User: The target is a DUF5615 family PIN-like protein from a Dehalococcoidia bacterium.

Target sequence: MDSEAWDFAREHGYAIVSKDADFRDMAPRLGPPPKVIHLDVGNISTAGVAELLRANGQELPAFGGDGNALLVLSA

Starting nanobody, numbered sequentially along the chain: DVQLVESGGGSVQAGGSLRLSCAASGRTSSIEIMAWFRQAPGKEREFVVAINWNDGSASYADSVKGRFTISVDNAKDTVYLQMNSLKPEDTAVYYCAALALGPRGSEYLLYWGLGTQVTVSS

Computed backbone of the complex, before any changes:
């Protein structure tokens, strides 16, 4: 359930990384915590996610320190 | 849950080598991606390398390609970063990061280590 994953991340201070639009939509509505990193990509393998981190290597760490609830990453 | 502990940092002369380790503990069977980021003094944290935990394929930042090599020891739940031909510009705190599947199994949770200092003097 989306609420189960959300509550788990909130309780533990983790950021959620997902291509699921539900978390993208929840982030601005509910606010952090948790912060949400949305992967705006089609079908993507685990190797593809690793490459997405490489391609967005400055944006992701910068997001951790700002007040924004949502970061969208694309290739 | 998932905890990440970096080690292997230290001081070295330019041209030297260091090997960093990141030991994962807790719910390590959920880990799918491990990565290294670094933060030089006065700069934003930046990507260094990421590796697929299961098949060992890796993606490197251009600035370290050919000099740094990442590897995984799944038996020890540890990733290593072999850093060769070190330059003063590699001086930074190096952070291990992990993407592990969350409770639902369809999303990742992002975990960070506390960092280890690498200093390269000219």
């Amino acid at each position: 359930m989306d609420s189960e994953a959300w509550d788990f991340a909130r309780e533990h201070g983790y950021a959620i990384v997902s291509k699921d639009a539900d978390f993208r939509d929840m982030a601005p509505r509910l606010g952090p915590p948790p912060k949400v990193i949305h992967l705006d990509v089609g079908n993507i393998s685990t190797a593809g996610v690793a490459e997405l981190l490489r391609a967005n290597g400055q944006e992701l760490p910068a997001f951790g320190g700002d007040g924004n609830a949502l970061l969208v990453l694309s290739a | 849950d998932v905890q990440l502990v970096e080690s292997g940092g230290g001081s070295v002369q330019a041209g030297g080598s260091l090997r960093l380790s990141c030991a994962a503990s807790g719910r390590t069977s959920s880990i799918e991606i491990m990565a290294w980021f670094r933060q030089a003094p006065g700069k934003e944290r930046e990507f260094v390398v990421a590796i697929n935990w299961n098949d060992g394929s890796a993606s490197y930042a251009d600035s370290v390609k050919g000099r740094f090599t990442i590897s995984v020891d799944n038996a020890k739940d540890t990733v290593y970063l072999q850093m060769n031909s070190l330059k003063p510009e590699d001086t930074a705190v190096y952070y291990c990061a992990a993407l592990a599947l969350g409770p639902r199994g369809s999303e990742y949770l992002l975990y960070w280590g506390l960092g280890t200092q690498v200093t390269v003097s000219s």

All structures and binding changes here are computed predictions, not observations.

The first trial changes the nanobody's Glu32 to Gln in CDR1 and Ser59 to Glu in CDR2. Glu32 hydrogen-bonds to target Thr46, while Ser59 hydrogen-bonds to target Glu51 and touches Arg54. What happens?

Reply: The pair underperforms the starting design in silico, so the start remains the reference. No reliable binding arrangement emerges. Glu59 may be repelled by target Glu51, though neither change is tested alone.

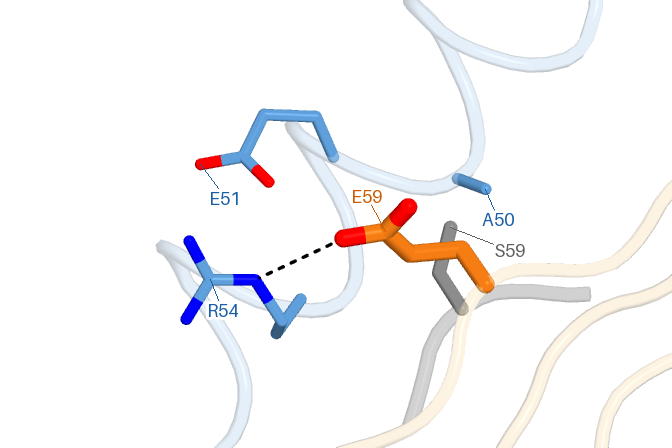
Ser59 to Glu near target Ala50, Glu51 and Arg54, with old side chains gray, new ones orange and target residues blue. Dashes in these pictures mark polar contacts in a single prediction; the description keeps to bonds found in a majority of the models.

User: In CDR3, what about Pro103 to Tyr, Leu110 to Ile and Tyr111 to Phe? Pro103 touches target Phe8, Leu110 pairs its backbone with Ala15, and Tyr111 lies against Tyr14.

Reply: These are predicted to be harmless but no improvement, and the reference stays. Tyr103 meets target Glu4 and Ala5, Ile110 only grazes the target, and Phe111 keeps Tyr14. The hydroxyl of Tyr111 seems dispensable.

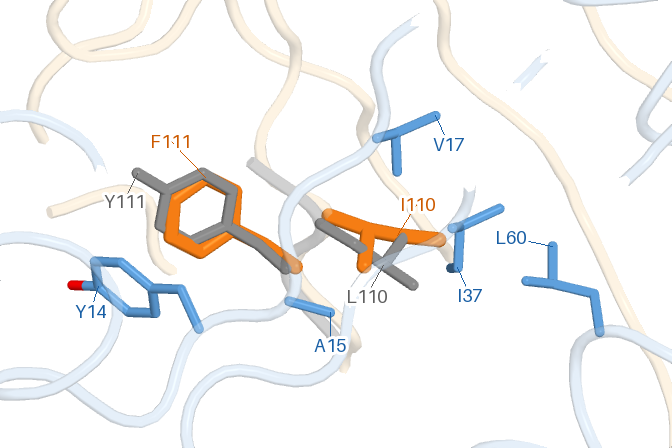
Leu110 to Ile and Tyr111 to Phe, with target Tyr14, Ala15 and Val17.

User: Next come Leu99 to Ile, Glu107 to Ile and Leu109 to Pro. On the target, Leu99 touches Val17 and Leu53; Glu107 touches Ala5, Ile16 and Phe23; and Leu109 touches Phe8, Tyr14 and Ile16.

Reply: This set is predicted to be harmful, and the complex is too uncertain to describe. Proline might distort the stretch of CDR3 that pairs with the target's strand.

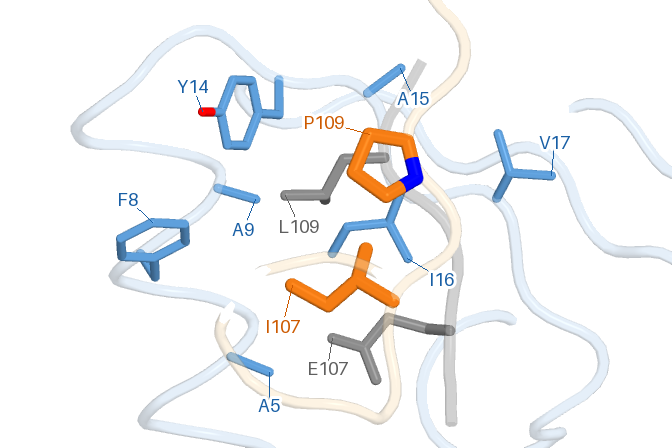
Glu107 to Ile and Leu109 to Pro, with target Ala5, Phe8, Tyr14 and Ile16.

User: How about Asn52 to Phe, Ser57 to Thr and Ser59 to Leu in CDR2? Asn52 contacts target Thr46, Ser57 brushes Ala47, and Ser59 meets Glu51 and Arg54.

Reply: The design underperforms in silico and has no dependable placement. Phe52 could crowd the target's helix, but there are no contacts to confirm that.

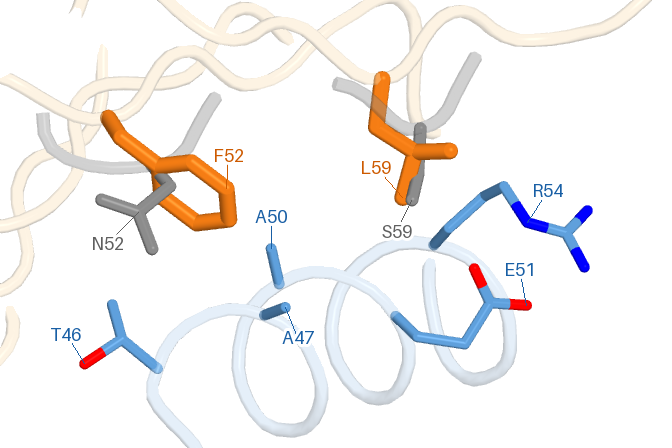
Ser59 to Leu and Asn52 to Phe, with target Thr46, Ala50 and Glu51.

User: And Ser59 to Phe, Leu109 to Phe and Tyr111 to Lys? Ser59 bonds to target Glu51, Leu109 sits among Phe8, Tyr14 and Ile16, and Tyr111 touches Tyr14.

Reply: This combination outperforms in silico and becomes the reference. Phe59 covers target Ala47 and Ala50. Phe109 keeps leucine's partners and adds Ala5 and Ala9, while Lys111 retains Tyr14 and hydrogen-bonds to the backbone of His12. Fuller burial of nonpolar surface probably helps, though no single change can take the credit.

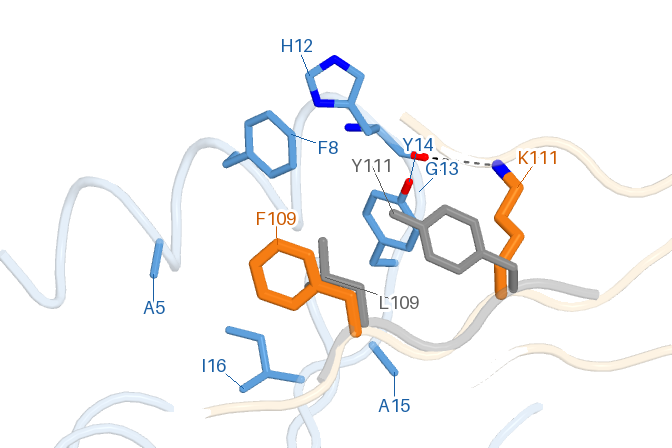
Leu109 to Phe and Tyr111 to Lys, with target Phe8, His12, Tyr14 and Ile16.

User: What does Phe59 to Ile do alone? The ring rests on target Ala47 and Ala50.

Reply: It is predicted to be helpful and is carried forward. Ile59 lies against target Ala50, Glu51 and Arg54. A compact, branched side chain likely fits better between the alanine and the carbon stems of those charged residues.

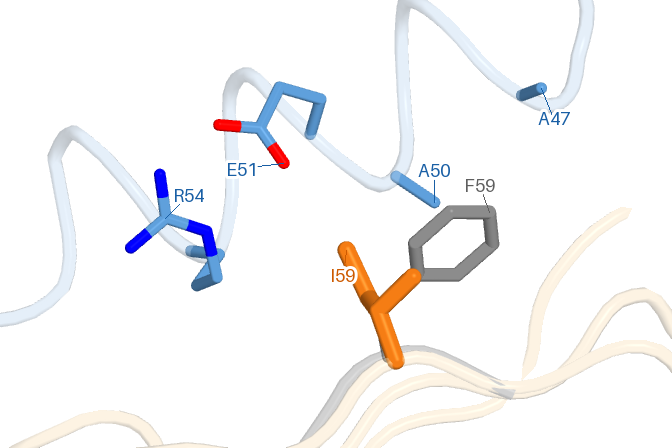
Phe59 to Ile, with target Ala47, Ala50, Glu51 and Arg54.

User: Now take Ser106 to Arg and Leu110 to Trp. Ser106 skims target Ser18, and Leu110 touches Ala15 and shares a backbone hydrogen bond with it.

Reply: Together they outperform in silico, giving a new reference. Trp110 keeps the backbone bond and reaches target Leu53 and Leu60, while Arg106 just brushes Asp20. The large indole plausibly fills a hydrophobic recess, and the positive charge may suit the nearby aspartate.

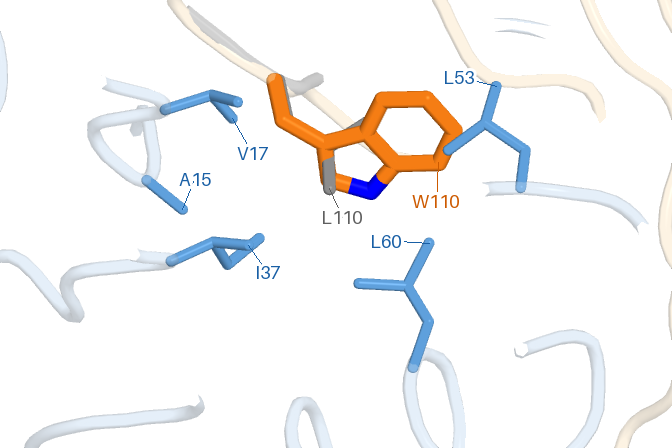
Leu110 to Trp, with target Ala15, Leu53 and Leu60.

User: What about Pro103 to Arg, Phe109 to Arg and Trp110 to Leu? Pro103 touches target Phe8; Phe109 touches Phe8, Ala9, Tyr14 and Ile16; and Trp110 touches Leu53 and Leu60.

Reply: They are predicted to be very harmful. Arg103 finds no lasting partner, Arg109 loses target Ala9 and Ile16, and Leu110 falls short of both leucines. Putting a charge in one greasy site while underfilling another is a likely cause.

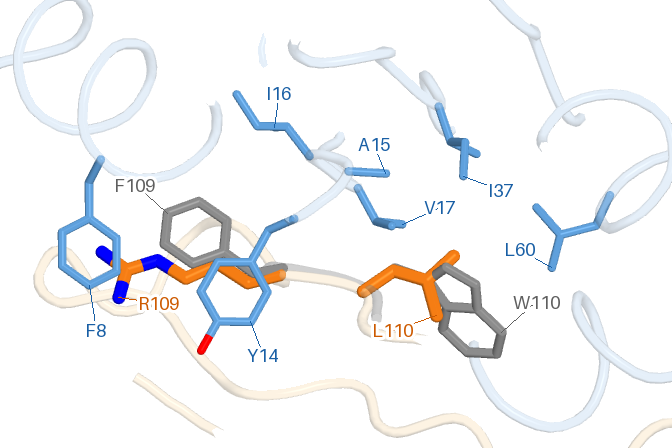
Trp110 to Leu and Phe109 to Arg, with target Phe8, Tyr14, Ile16 and Leu60.

User: Consider Arg27 to Met in CDR1, with Glu107 to Phe and Trp110 to Met. Arg27 grazes target Phe8, Glu107 touches Ala5, Ile16 and Phe23, and Trp110 spans Leu53 and Leu60.

Reply: This one underperforms in silico. Met27 gains a hold on target Phe8, and Phe107 meets Ala5, Ser18 and Phe23. Met110 touches Val17 instead of the leucines, a loss that may outweigh the new contacts.

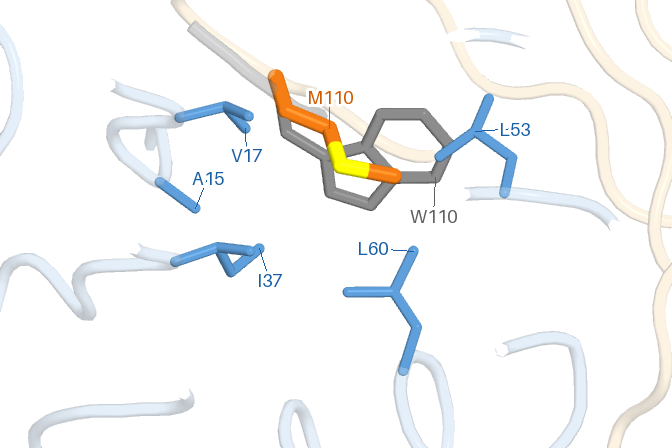
Trp110 to Met, with target Val17, Leu53 and Leu60.

User: And Phe109 to Val with Trp110 to Asn? Phe109 nestles among target Phe8, Ala9, Tyr14 and Ile16, and Trp110 contacts Leu53 and Leu60.

Reply: The pair underperforms badly in silico, with no trustworthy complex. Both replacements are much smaller and one is polar, so considerable hydrophobic burial is presumably lost.

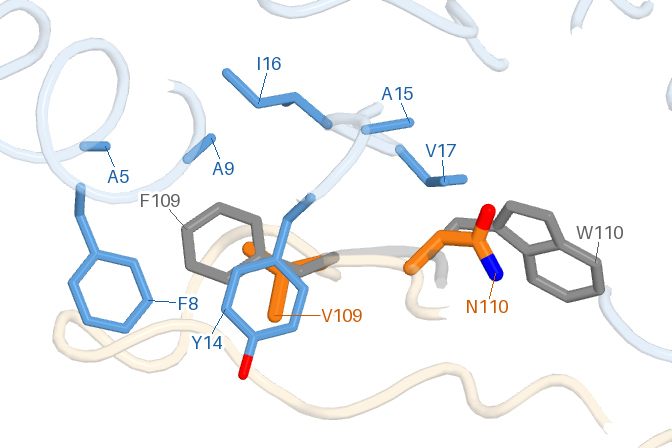
Trp110 to Asn and Phe109 to Val, with target Phe8, Tyr14, Ala15 and Ile16.

User: Suppose Phe109 to Val comes with Arg104 to His and Tyr108 to Ile. Phe109 occupies the site beside target Phe8. Arg104 forms a salt bridge with Asp2 and bonds to Met1's backbone, and Tyr108 touches Val17 and pairs backbones with it.

Reply: Substantial harm is predicted, and the placement is again uncertain. Histidine is shorter and mostly neutral, so it would probably lose the salt bridge, while valine may underfill the site at 109.

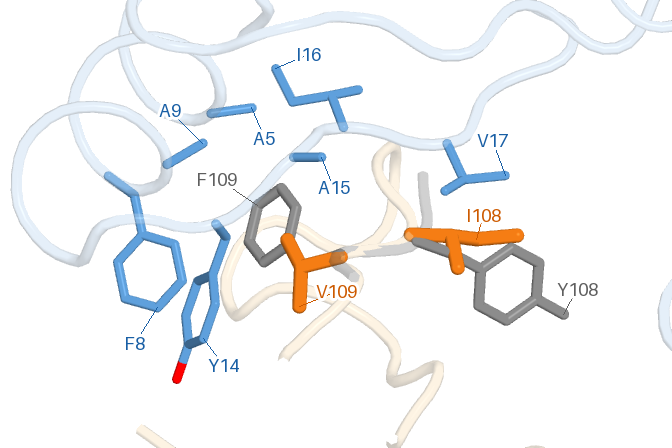
Phe109 to Val and Tyr108 to Ile, with target Phe8, Tyr14, Ile16 and Val17.

User: How do Pro103 to Phe, Arg104 to Leu and Trp110 to Val fare? Pro103 touches target Phe8, Arg104 engages Met1 and Asp2, and Trp110 reaches Leu53 and Leu60.

Reply: They underperform by a wide margin in silico. Phe103 touches target Glu4, Ala5 and Phe8, and Leu104 touches Met1, Asp2 and Phe23. Val110 retains its backbone bond and meets Ala15 and Val17. This extra packing apparently cannot replace the salt bridge and the tryptophan's reach.

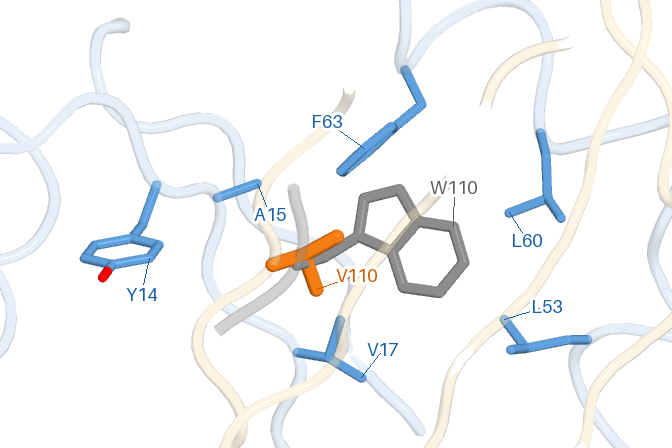
Trp110 to Val, with target Ala15, Val17, Leu53 and Leu60.

User: What of Asn52 to Ala, Ala100 to Leu and Tyr108 to Asn? Asn52 now only skims target Thr46, Ala100 in CDR3 has no stable partner, and Tyr108 touches Val17 and pairs backbones with it.

Reply: The set is predicted to be helpful and becomes the reference. Leu100 reaches target Tyr14, Ala52 still skims Thr46, and Asn108 preserves both interactions with Val17. The added hydrophobic contact may explain the gain, and position 108 seems not to need a ring.

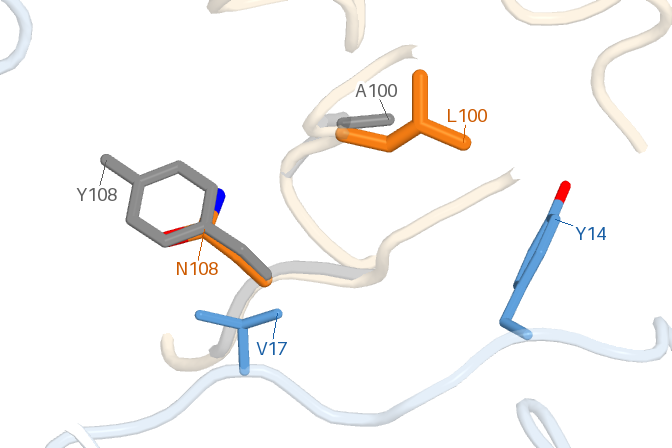
Tyr108 to Asn and Ala100 to Leu, with target Tyr14 and Val17.

User: Next are Ile33 to Val in CDR1, Ala52 to Gln and Asn108 to Thr. Ile33 touches target Thr46, Val49, Ala50 and Leu53, Ala52 grazes Thr46, and Asn108 pairs with Val17.

Reply: In silico, this underperforms heavily. Gln52 touches target Thr46 and Ala47 and bonds to the latter's backbone, and Thr108 adds a hydrogen bond to Val17's backbone. Val33, however, only brushes Thr46 and Leu53. Lost packing against that helix may cost more than the new bonds return.

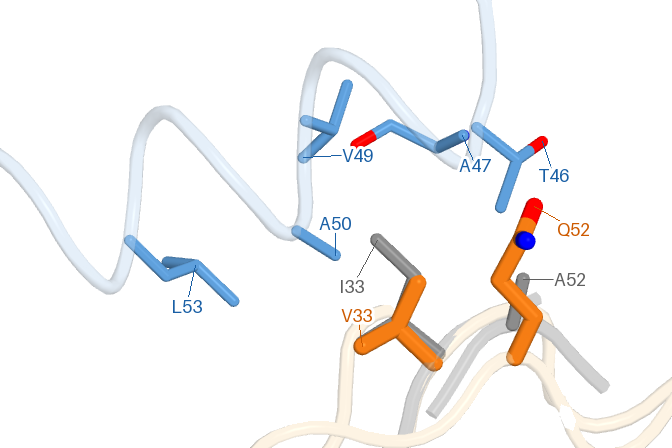
Ile33 to Val and Ala52 to Gln, with target Thr46, Ala47, Val49, Ala50 and Leu53.

User: And Arg104 to Lys, Glu107 to Gly and Trp110 to Tyr? Arg104 holds target Met1 and Asp2, Glu107 touches Ala5 and Phe23, and Trp110 touches Leu53 and Leu60.

Reply: These are predicted to be severely harmful, and no convincing complex forms. Glycine may loosen the loop, and lysine and tyrosine may not reproduce the shapes they replace, but the causes cannot be separated.

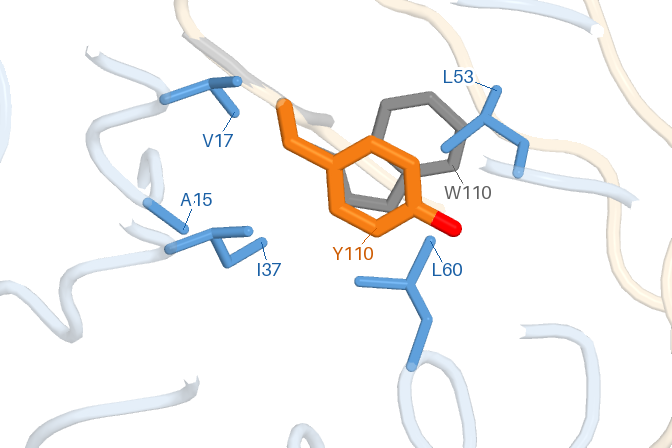
Trp110 to Tyr, with target Ala15, Leu53 and Leu60.

User: What happens with Ala52 to Leu, Arg104 to Asn and Phe109 to Tyr? Ala52 brushes target Thr46, Arg104 engages Met1 and Asp2, and Phe109 contacts Phe8, Ala9, Tyr14 and Ile16.

Reply: The trial underperforms in silico. Leu52 meets target Thr46 and Ala47, and Tyr109 keeps the phenylalanine's partners. Asn104 loses steady contact, making the missing salt bridge a plausible cause. The nanobody's Phe47 also loses its backbone bond to target Gly57.

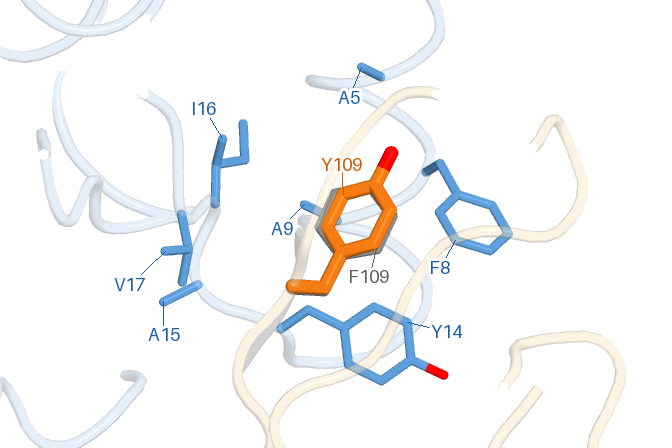
Phe109 to Tyr, with target Phe8, Ala9, Tyr14 and Ile16.

User: How about Glu32 to Tyr, Arg104 to Pro and Trp110 to Leu? Glu32 now just grazes target Thr46, Arg104 bridges to Asp2, and Trp110 lies against Leu53 and Leu60.

Reply: The prediction is that they are very harmful. Tyr32 rests on target Thr46, but Pro104 has no stable contact and Leu110 keeps only its backbone bond. The nanobody's Glu107 also sits near target Asp20, so repulsion may compound those losses.

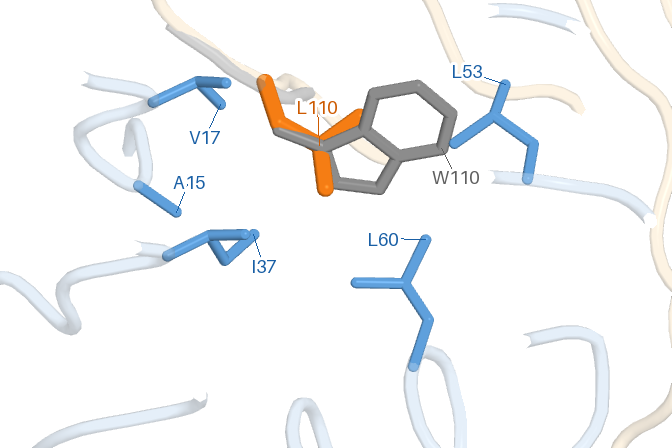
Trp110 to Leu, with target Ala15, Leu53 and Leu60.

User: Take Ile33 to Met, Glu107 to Tyr and Phe109 to Ile. On the target, Ile33 touches Thr46, Val49, Ala50 and Leu53; Glu107 touches Ala5 and Phe23; and Phe109 touches Phe8, Ala9, Tyr14 and Ile16.

Reply: The design underperforms sharply in silico. Tyr107 keeps the same partners, but Met33 loses target Leu53 and Ile109 retains only Tyr14. Hydrophobicity alone seems insufficient without the matching shape.

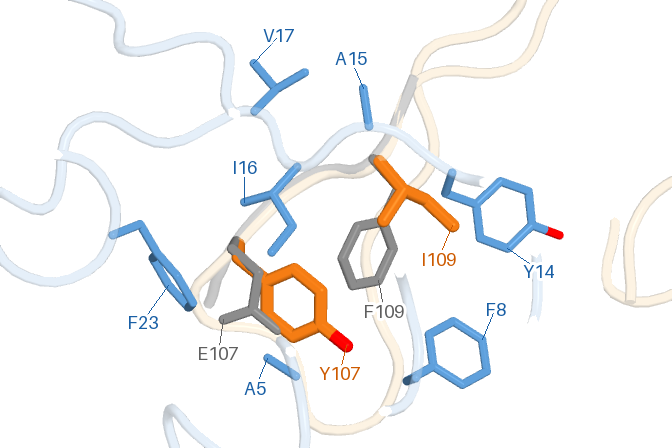
Phe109 to Ile and Glu107 to Tyr, with target Ala5, Phe8, Tyr14, Ile16 and Phe23.

User: Which design is best overall, and what does this target want?

Reply: The best is the reference from the thirteenth trial, which far outperforms the start in silico and has a confidently modelled interface. It differs from the start at Ala52, Ile59, Leu100, Arg106, Asn108, Phe109, Trp110 and Lys111.

Its sequence is: DVQLVESGGGSVQAGGSLRLSCAASGRTSSIEIMAWFRQAPGKEREFVVAIAWNDGSAIYADSVKGRFTISVDNAKDTVYLQMNSLKPEDTAVYYCAALLLGPRGRENFWKWGLGTQVTVSS

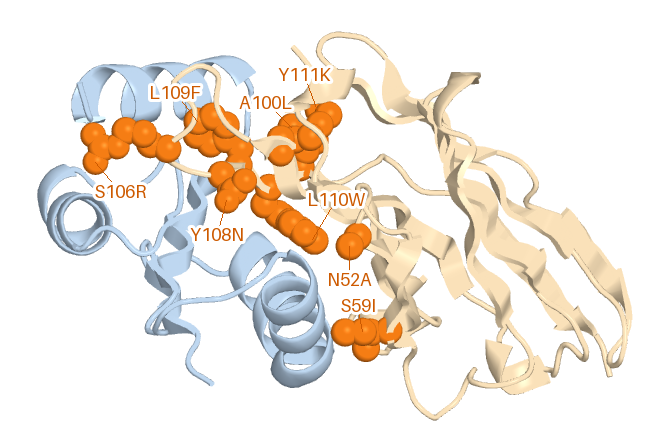
The whole final complex, with the target pale blue, the nanobody pale orange and side chains that differ from the start as orange spheres.

The predictions favor a CDR3 whose backbone at 108 and 110 pairs with target Val17 and Ala15. They favor Phe109 among target Phe8, Ala9, Tyr14 and Ile16, Trp110 reaching Leu53 and Leu60, and Leu100 against Tyr14. Arginines suit the acidic edge, where Arg104 and Arg106 form salt bridges with target Asp2 and Asp20 in this model.

Along the target's helix from Thr46 to Arg54, they favor isoleucine at nanobody positions 33 and 59, with a small residue at 52. Framework residues Phe37, Arg45, Phe47 and Trp112, never varied, cover the region around target Gly57 and Pro61.

The predictions argue against shrinking 33 or 110, placing a small or charged residue at 109, replacing Arg104, and putting an acid at 59. Only the preference for isoleucine over phenylalanine at 59 comes from an isolated change; the rest is inferred from combinations.